# Tuning a minibinder against a Prevotellaceae single-stranded DNA-binding protein

A tryptophan on a β-strand is the landmark of this site, with a second tryptophan nearby and a mix of acidic and basic side chains around them. The target is a single-stranded DNA-binding protein from Prevotellaceae, and the binder is a helical protein of 86 residues. Both the structures and the changes in binding come from a computer model, and nothing here is measured.

Target sequence: MLIGNVGQEPEIKYVDQGVAVARIRLATTERGYTLQNGTQVPDHTDWHNVILWRRLAEIVEKYVHKGDKLYIEGRIRYTTYDDKQGQRRYATEIWADNMEMLSPKSENGLSSTATE

Starting binder: GLSPAEKAARFAEARERMISNSVRELYENPEISIGEADIVIAKHRFRMEDELREDGLDEYLAEFGSEESFREDRAEVLRRYRALRQ

A model of the two together, with the target as the first chain:
């Protein structure tokens, strides 16, 4: 489960027979605080790659924009890939099962929760 | 700047790497269903597009982003995957 803000306009692809896949880059921020001894812990932002498909991706295409606040549930997948230098890279991705828009949107007549 | 021929070669290398990464992910993760194979391919295509933007090869993004282009890559990924599974 994640709650965060969309960091850039979502990316959408139609893959076959009109089936959609989307990628969102989601920012989550842990607020800083001050310990009893006066030590300050600064804010920390993590970035997440969220993959959505079919109905969720179509909702993303229509209604989700940079800066929107989202609730995401899904599966975490750990993957590897070779980059252009031939180096093995490790990535963490979230394959979304549910999404809820937390930003105010007056024209949104659909349920704020979607399942794929 | 790169010549058109050099850009085309770099694009071809990025596409080959995207296909190879997709095949390997499917082979190493047999729990991924055939219906989910499109997710694997699409996410590696997003990653390839990040590389193309970073390298100044944006001109390949729009034309390469068609459903037909995806279908061709999907067919090649599945062909290689099935060959490995023999």
């Amino acid at each position: 489960m994640l709650i965060g803000n969309v960091g850039q306009e979502p990316e959408i692809k139609y893959v076959d027979q009109g089936v959609a896949v989307a990628r969102i880059r989601l920012a989550t921020t842990e607020r800083g605080y001050t310990l009893q001894n006066g030590t300050q812990v600064p804010d920390h932002t993590d970035w997440h790659n969220v993959i959505l498909w079919r109905r969720l991706a179509e909702i993303v295409e229509k209604y989700v924009h940079k800066g929107d606040k989202l609730y995401i549930e899904g599966r975490i997948r750990y993957t590897t890939y070779d980059d252009k230098q031939g180096q093995r890279r490790y990535a963490t991705e979230i394959w979304a099962d549910n999404m809820e828009m937390l930003s105010p949107k007056s024209e949104n007549g659909l349920s704020s929760t979607a399942t794929e | 700047g790169l010549s058109p021929a050099e850009k085309a070669a770099r694009f071809a290398e990025a596409r080959e790497r995207m296909i190879s990464n997709s095949v390997r992910e499917l082979y190493e993760n047999p729990e991924i269903s055939i219906g989910e194979a499109d997710i694997v391919i699409a996410k590696h295509r997003f990653r390839m597009e990040d590389e193309l933007r970073e390298d100044g090869l944006d001109e390949y993004l729009a034309e390469f982003g068609s459903e037909e282009s995806f279908r061709e890559d999907r067919a090649e990924v599945l062909r290689r995957y099935r060959a490995l599974r023999q």

Every edit is in the binder. Each mutant is built on, and compared with, the best design so far, called the incumbent.

## Mutant 1: I39V, F46W, M48K

This mutant is predicted to bind worse. All three positions lie in helix 2. Val39 keeps the isoleucine's partners, and Lys48 only grazes target Asp82. Trp46 covers the phenylalanine's patch (target Glu11, Lys13 and Val21 to Arg23) and adds Ile12, but binder Arg53 loses its salt bridge to Glu11. The larger ring may disturb its neighbours.

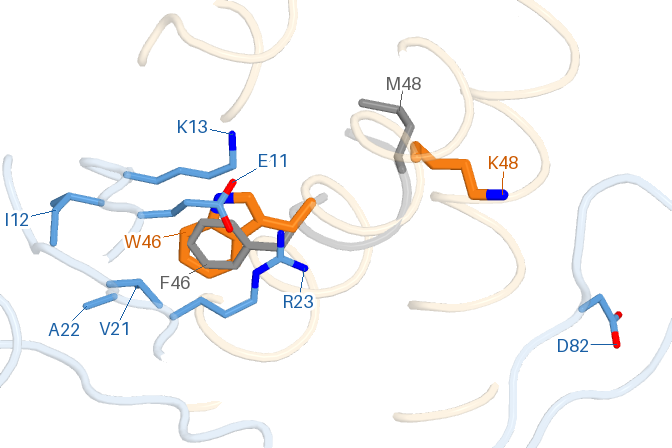
F46W and M48K with target Glu11 to Lys13, Val21 to Arg23 and Asp82; old side chains are gray, new ones orange and target residues blue. Only one of the repeated predictions is pictured each time, with dashes for its possible hydrogen bonds; the text goes by what most predictions agree on, which may be fewer bonds.

## Mutant 2: E28S, K43N

Predicted binding is about the same, so the incumbent stays. Position 28, in helix 1, has no steady contact either way. Asn43 trades the lysine's salt bridge to target Glu93 for a hydrogen bond, and touches Ile51 instead of Trp95. A positive charge here looks dispensable.

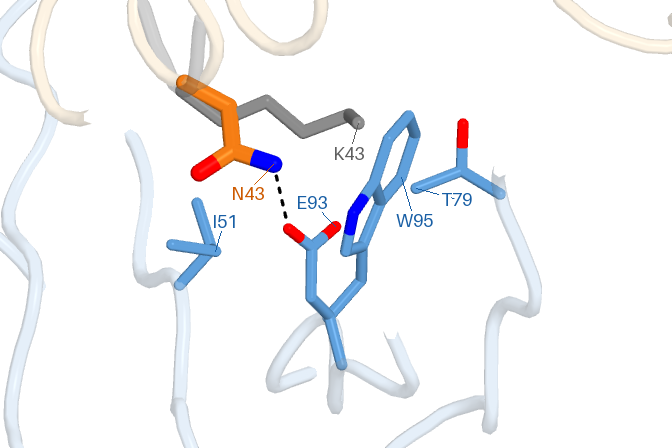
K43N with target Ile51, Thr79, Glu93 and Trp95.

## Mutant 3: I39V

Alone, I39V leaves predicted binding essentially unchanged and is not kept. The shorter side chain lets go of target Ile51 but still meets Trp53 and Trp95. This suggests that mutant 1 suffers from its other edits.

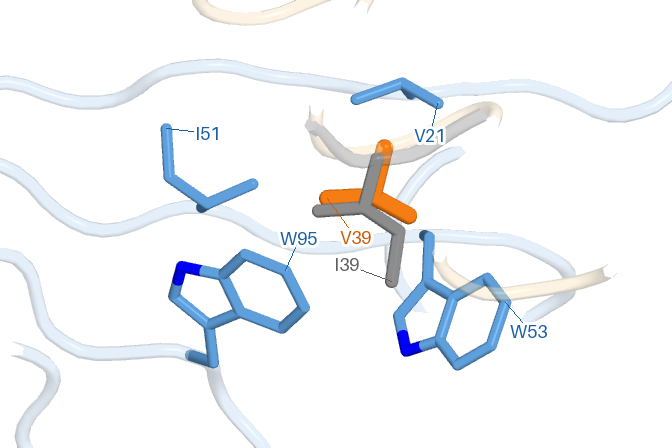
I39V with target Val21, Ile51, Trp53 and Trp95.

## Mutant 4: R17E, E36D, R71W

The trio is predicted to bind far worse. In helix 1, Arg17 rests against target Asp83 and Lys84, whereas glutamate only brushes Asp82 and Asp83. Asp36 loses the glutamate's salt bridge to target Arg75 and its contact with Trp95. In helix 4, Trp71 touches target Asp16 but cannot pair with its charge as arginine does. Any of these losses could contribute.

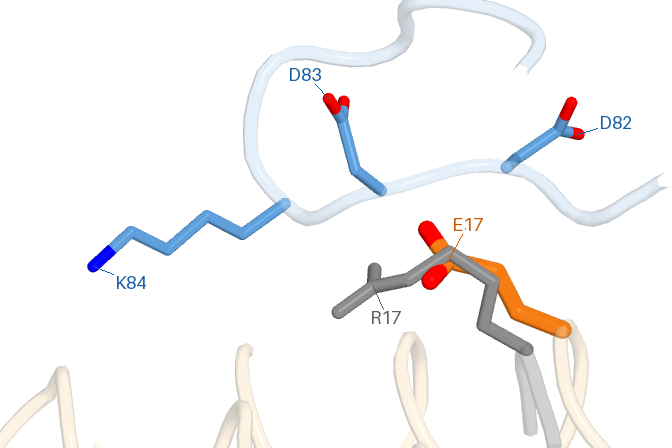
R17E with target Asp82, Asp83 and Lys84.

## Mutant 5: R45A

R45A is predicted to bind better and becomes the incumbent. Arg45, in helix 2, puts a positive charge beside target Lys13. Alanine keeps the contact and presumably relieves the repulsion. Binder Phe70 now reaches Lys13 too, and Phe46 picks up target Ile12.

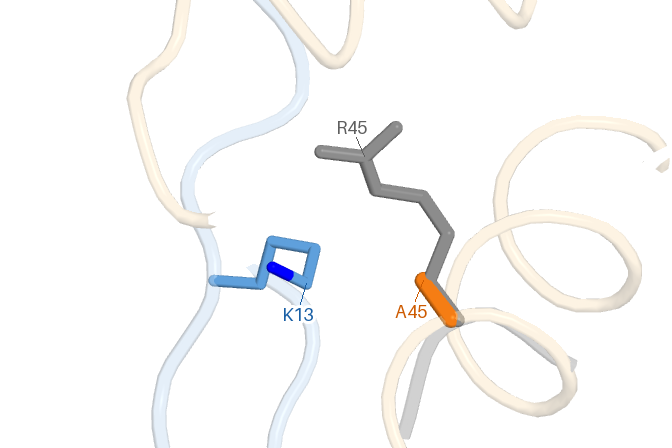
R45A with target Lys13.

## Mutant 6: G35E, K43T, V77I

This combination is predicted to bind better, and all three edits carry forward. Gly35 hardly reaches the target's loop residue Arg54, while glutamate forms a salt bridge with it. Thr43 gives up the lysine's bridge and sits against target Ile51 and Glu93. Position 77 stays off the interface, and binder Glu31 and Ile32 release target Arg77. The new bridge is a plausible source of the gain, though it is not isolated.

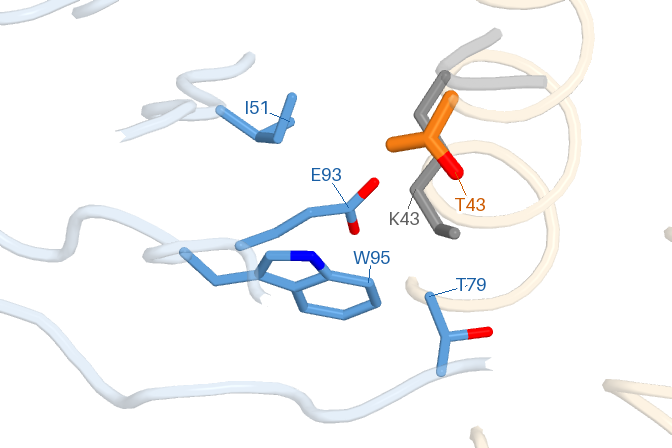
K43T with target Ile51, Thr79, Glu93 and Trp95.

## Mutant 7: F46E, E49L

The pair is predicted to bind far worse. The model cannot place the binder reliably, so the new contacts are unknown. The edits remove Phe46's broad footprint and Glu49's salt bridge to target Lys13, and would probably put an acid near target Glu11.

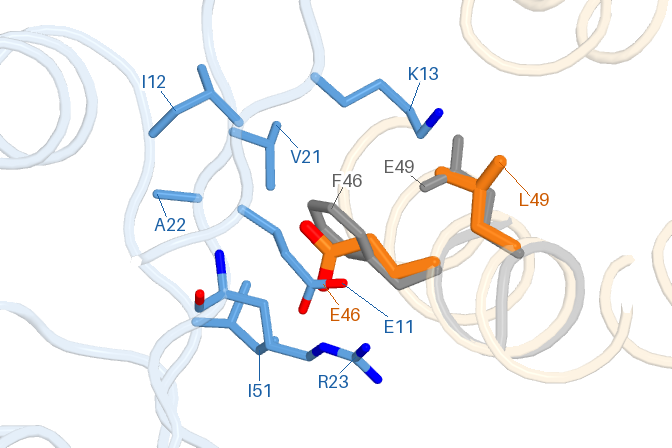
F46E and E49L, laid onto the earlier design's pose, with target Glu11 to Lys13, Val21 to Arg23 and Ile51.

## Mutant 8: E35D, I39E, E49D

Here the binder is predicted to bind worse. Asp35 loses target Arg54, probably for lack of reach, while Asp49 keeps the bridge to target Lys13. Glu39 gains a bridge to target Arg75 but sets a charge against Trp53 and Trp95, whose rings may prefer a hydrocarbon neighbour.

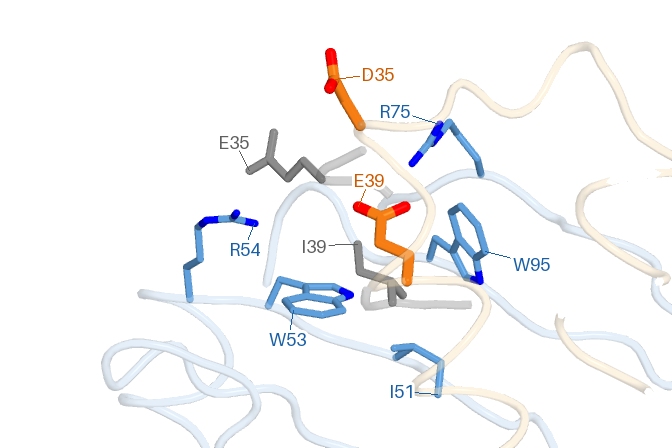
I39E and E35D with target Ile51, Trp53, Arg54, Arg75 and Trp95.

## Mutant 9: F46Y, R47E, F70Y

These edits give a design predicted to bind far worse, even though Tyr46 adds hydrogen bonds to the target backbone. Arg47 lies against target Tyr81 and pairs with Glu93; glutamate loses both interactions and faces Glu93 with the same charge. Tyr70 keeps target Val15 but leaves Lys13. The charge reversal is a likely culprit, although the tyrosines are not cleared.

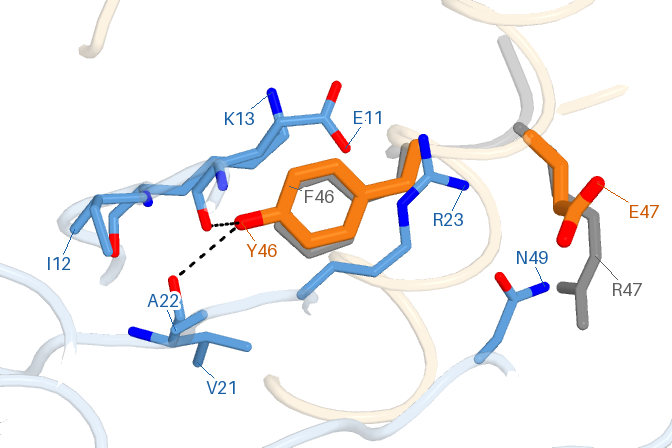
F46Y and R47E with target Glu11 to Lys13, Val21 to Arg23 and Asn49.

## Mutant 10: F46K

On its own, F46K is predicted to bind worse. Lysine forms a salt bridge with target Glu11, but abandons the rest of the ring's patch and brings its charge near Arg23. An ion pair seems a poor trade for a flat ring lying across neighbouring strands.

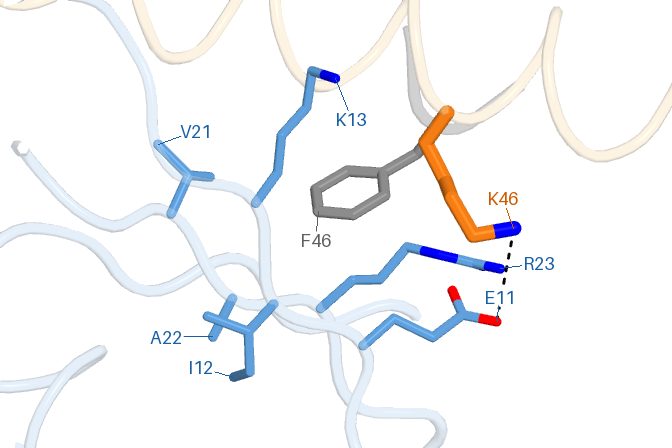
F46K with target Glu11 to Lys13 and Val21 to Arg23.

## Mutant 11: R17K, R24Q, E35A

The result is predicted to bind worse. Lys17 shifts from target Asp83 and Lys84 to Asp82 and Asp83. Gln24 loses the arginine's bridge to target Asp82, and Ala35 touches target Trp53 instead of pairing with Arg54. The lost ion pairs may outweigh any relief from removing a positive charge beside target Arg88.

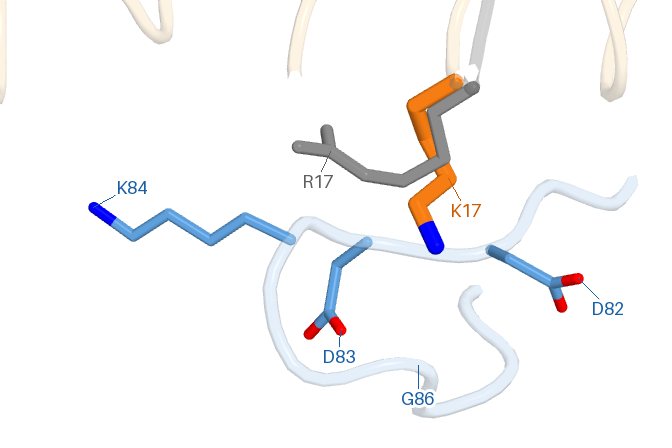
R17K with target Asp82, Asp83, Lys84 and Gly86.

## Mutant 12: E36N, D55H, E67M

The prediction shows no real change, and the incumbent holds. Asn36 keeps target Trp95 without the Arg75 bridge. His55 hydrogen-bonds to target Lys84 in place of a salt bridge. Met67 lies along target Tyr14 to Gln17, shedding the glutamate's backbone hydrogen bonds and its repulsion with Asp16. The effects may be small, or may cancel.

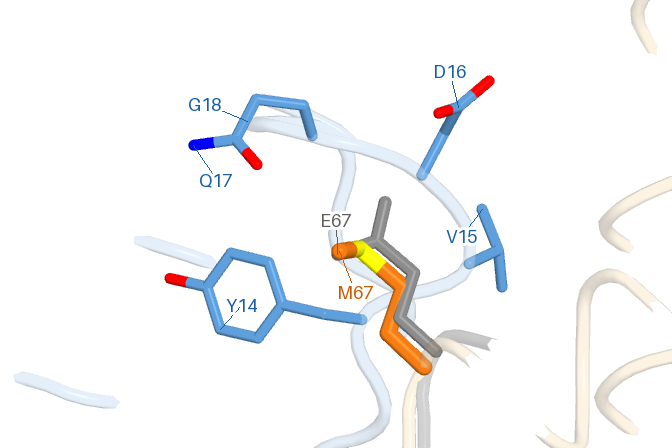
E67M with target Tyr14 to Gly18.

## Mutant 13: A45L, R47H, R74F

This set is predicted to bind far worse. Leu45 touches target Lys13 as alanine does, and Phe74 only skims target Asp16, where the arginine has no steady contact. His47 keeps target Tyr81 but loses the Glu93 bridge, and binder Glu25 loses its hydrogen bond to target Thr79. As in mutant 9, suspicion falls on the missing Arg47, again alongside other edits.

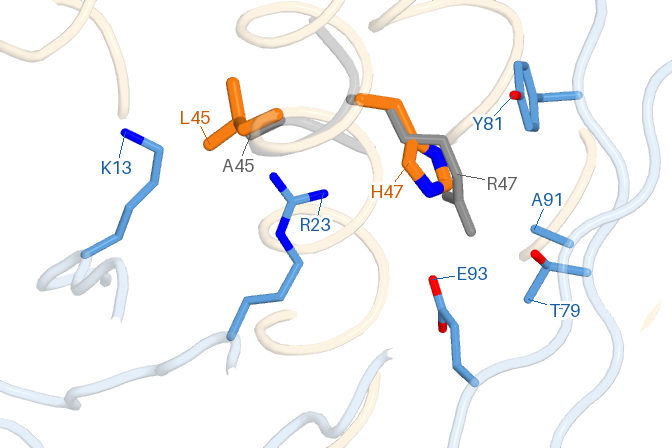
R47H and A45L with target Lys13, Arg23, Thr79, Tyr81, Ala91 and Glu93.

## Mutant 14: I39V, E67P, A83E

Predicted binding stays level, and nothing is carried forward. Val39 keeps both target tryptophans and adds Val21. Pro67 drops the glutamate's contacts around target Tyr14 and Gln17, so these seem to matter little. Position 83, in helix 4, remains out of contact.

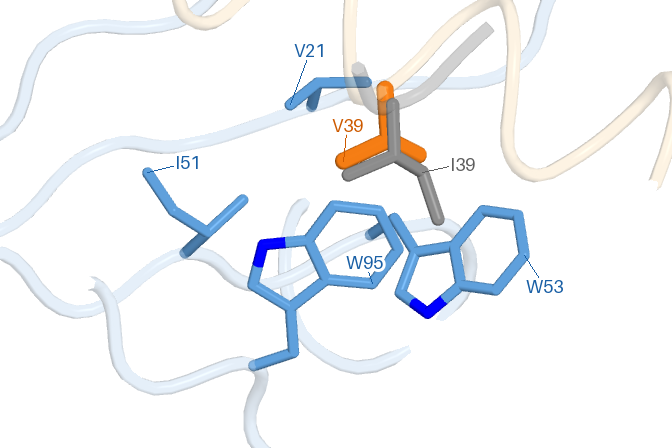
I39V with target Val21, Ile51, Trp53 and Trp95.

## Mutant 15: I34A, D38N

This mutant is predicted to bind better and takes over as incumbent. Position 34 has no steady target contact before or after. Asn38 settles against target Val15, which the incumbent's aspartate does not hold, and binder Arg74 gains a salt bridge to Asp16 and a hydrogen bond to the Val15 backbone. A neutral side chain may sit more easily near acidic Asp16, though the two edits are not separated.

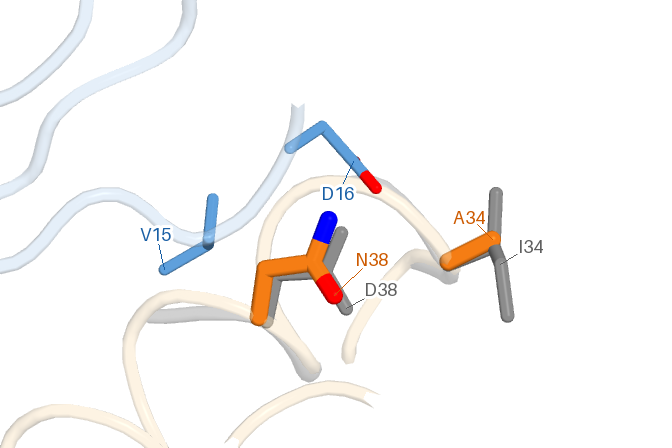
D38N and I34A with target Val15 and Asp16.

## Mutant 16: I39V

On this background, I39V is predicted to bind about as well as the incumbent, which stays. Valine adds target Val21 while keeping Trp53 and Trp95, so either branched hydrophobic residue appears to serve.

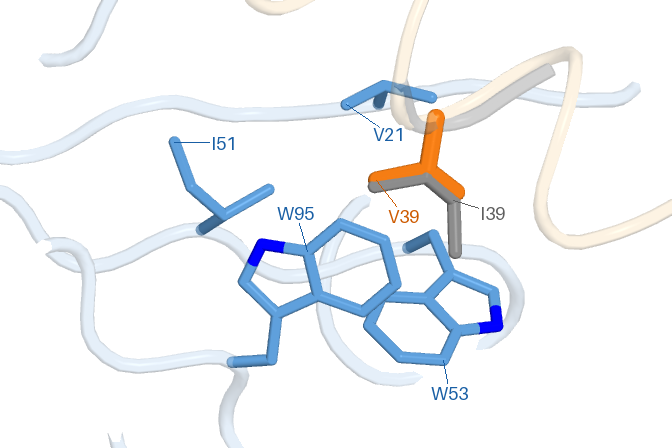
I39V with target Val21, Ile51, Trp53 and Trp95.

## What this target wants

The best design is mutant 15, carrying I34A, G35E, D38N, K43T, R45A and V77I. It has a confidently modelled interface and is predicted to bind far better than the start.

Final binder: GLSPAEKAARFAEARERMISNSVRELYENPEISAEEANIVIATHAFRMEDELREDGLDEYLAEFGSEESFREDRAEILRRYRALRQ

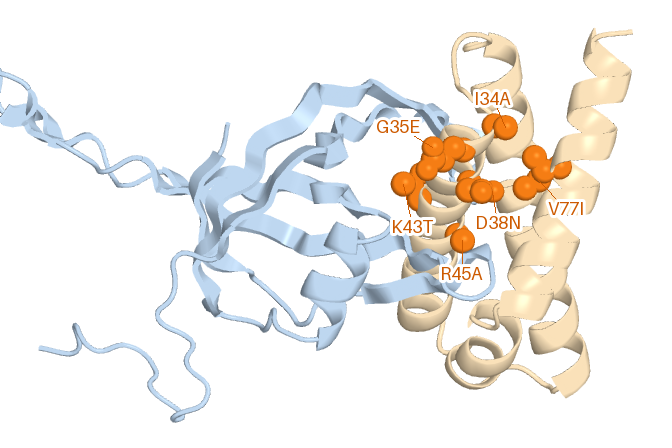
The final complex, with the target pale blue, the binder pale orange and side chains that differ from the start as orange spheres.

The predictions favor a helix 2 that lays Phe46 across the target strands bearing Lys13 and Val21, with isoleucine or valine at binder position 39 against Trp53 and Trp95. Around that core they favor alanine at 45, beside target Lys13, the only gain traced to a single edit.

Evidence from grouped edits points to Arg47 for target Glu93 and Tyr81, a full-length glutamate at 35 for target Arg54, and neutral polar residues at 38 and 43. It also supports keeping Arg17 and Arg24 of helix 1 by the target's Asp82 to Lys84 stretch. Binder position 67 looks tolerant.

The predictions argue against replacing Phe46 or Arg47, putting a charge at 39, or placing like charges beside target Lys13 and Glu93. Extra contacts alone are a poor guide, since several mutants gain a salt bridge or hydrogen bond and are still predicted to bind worse.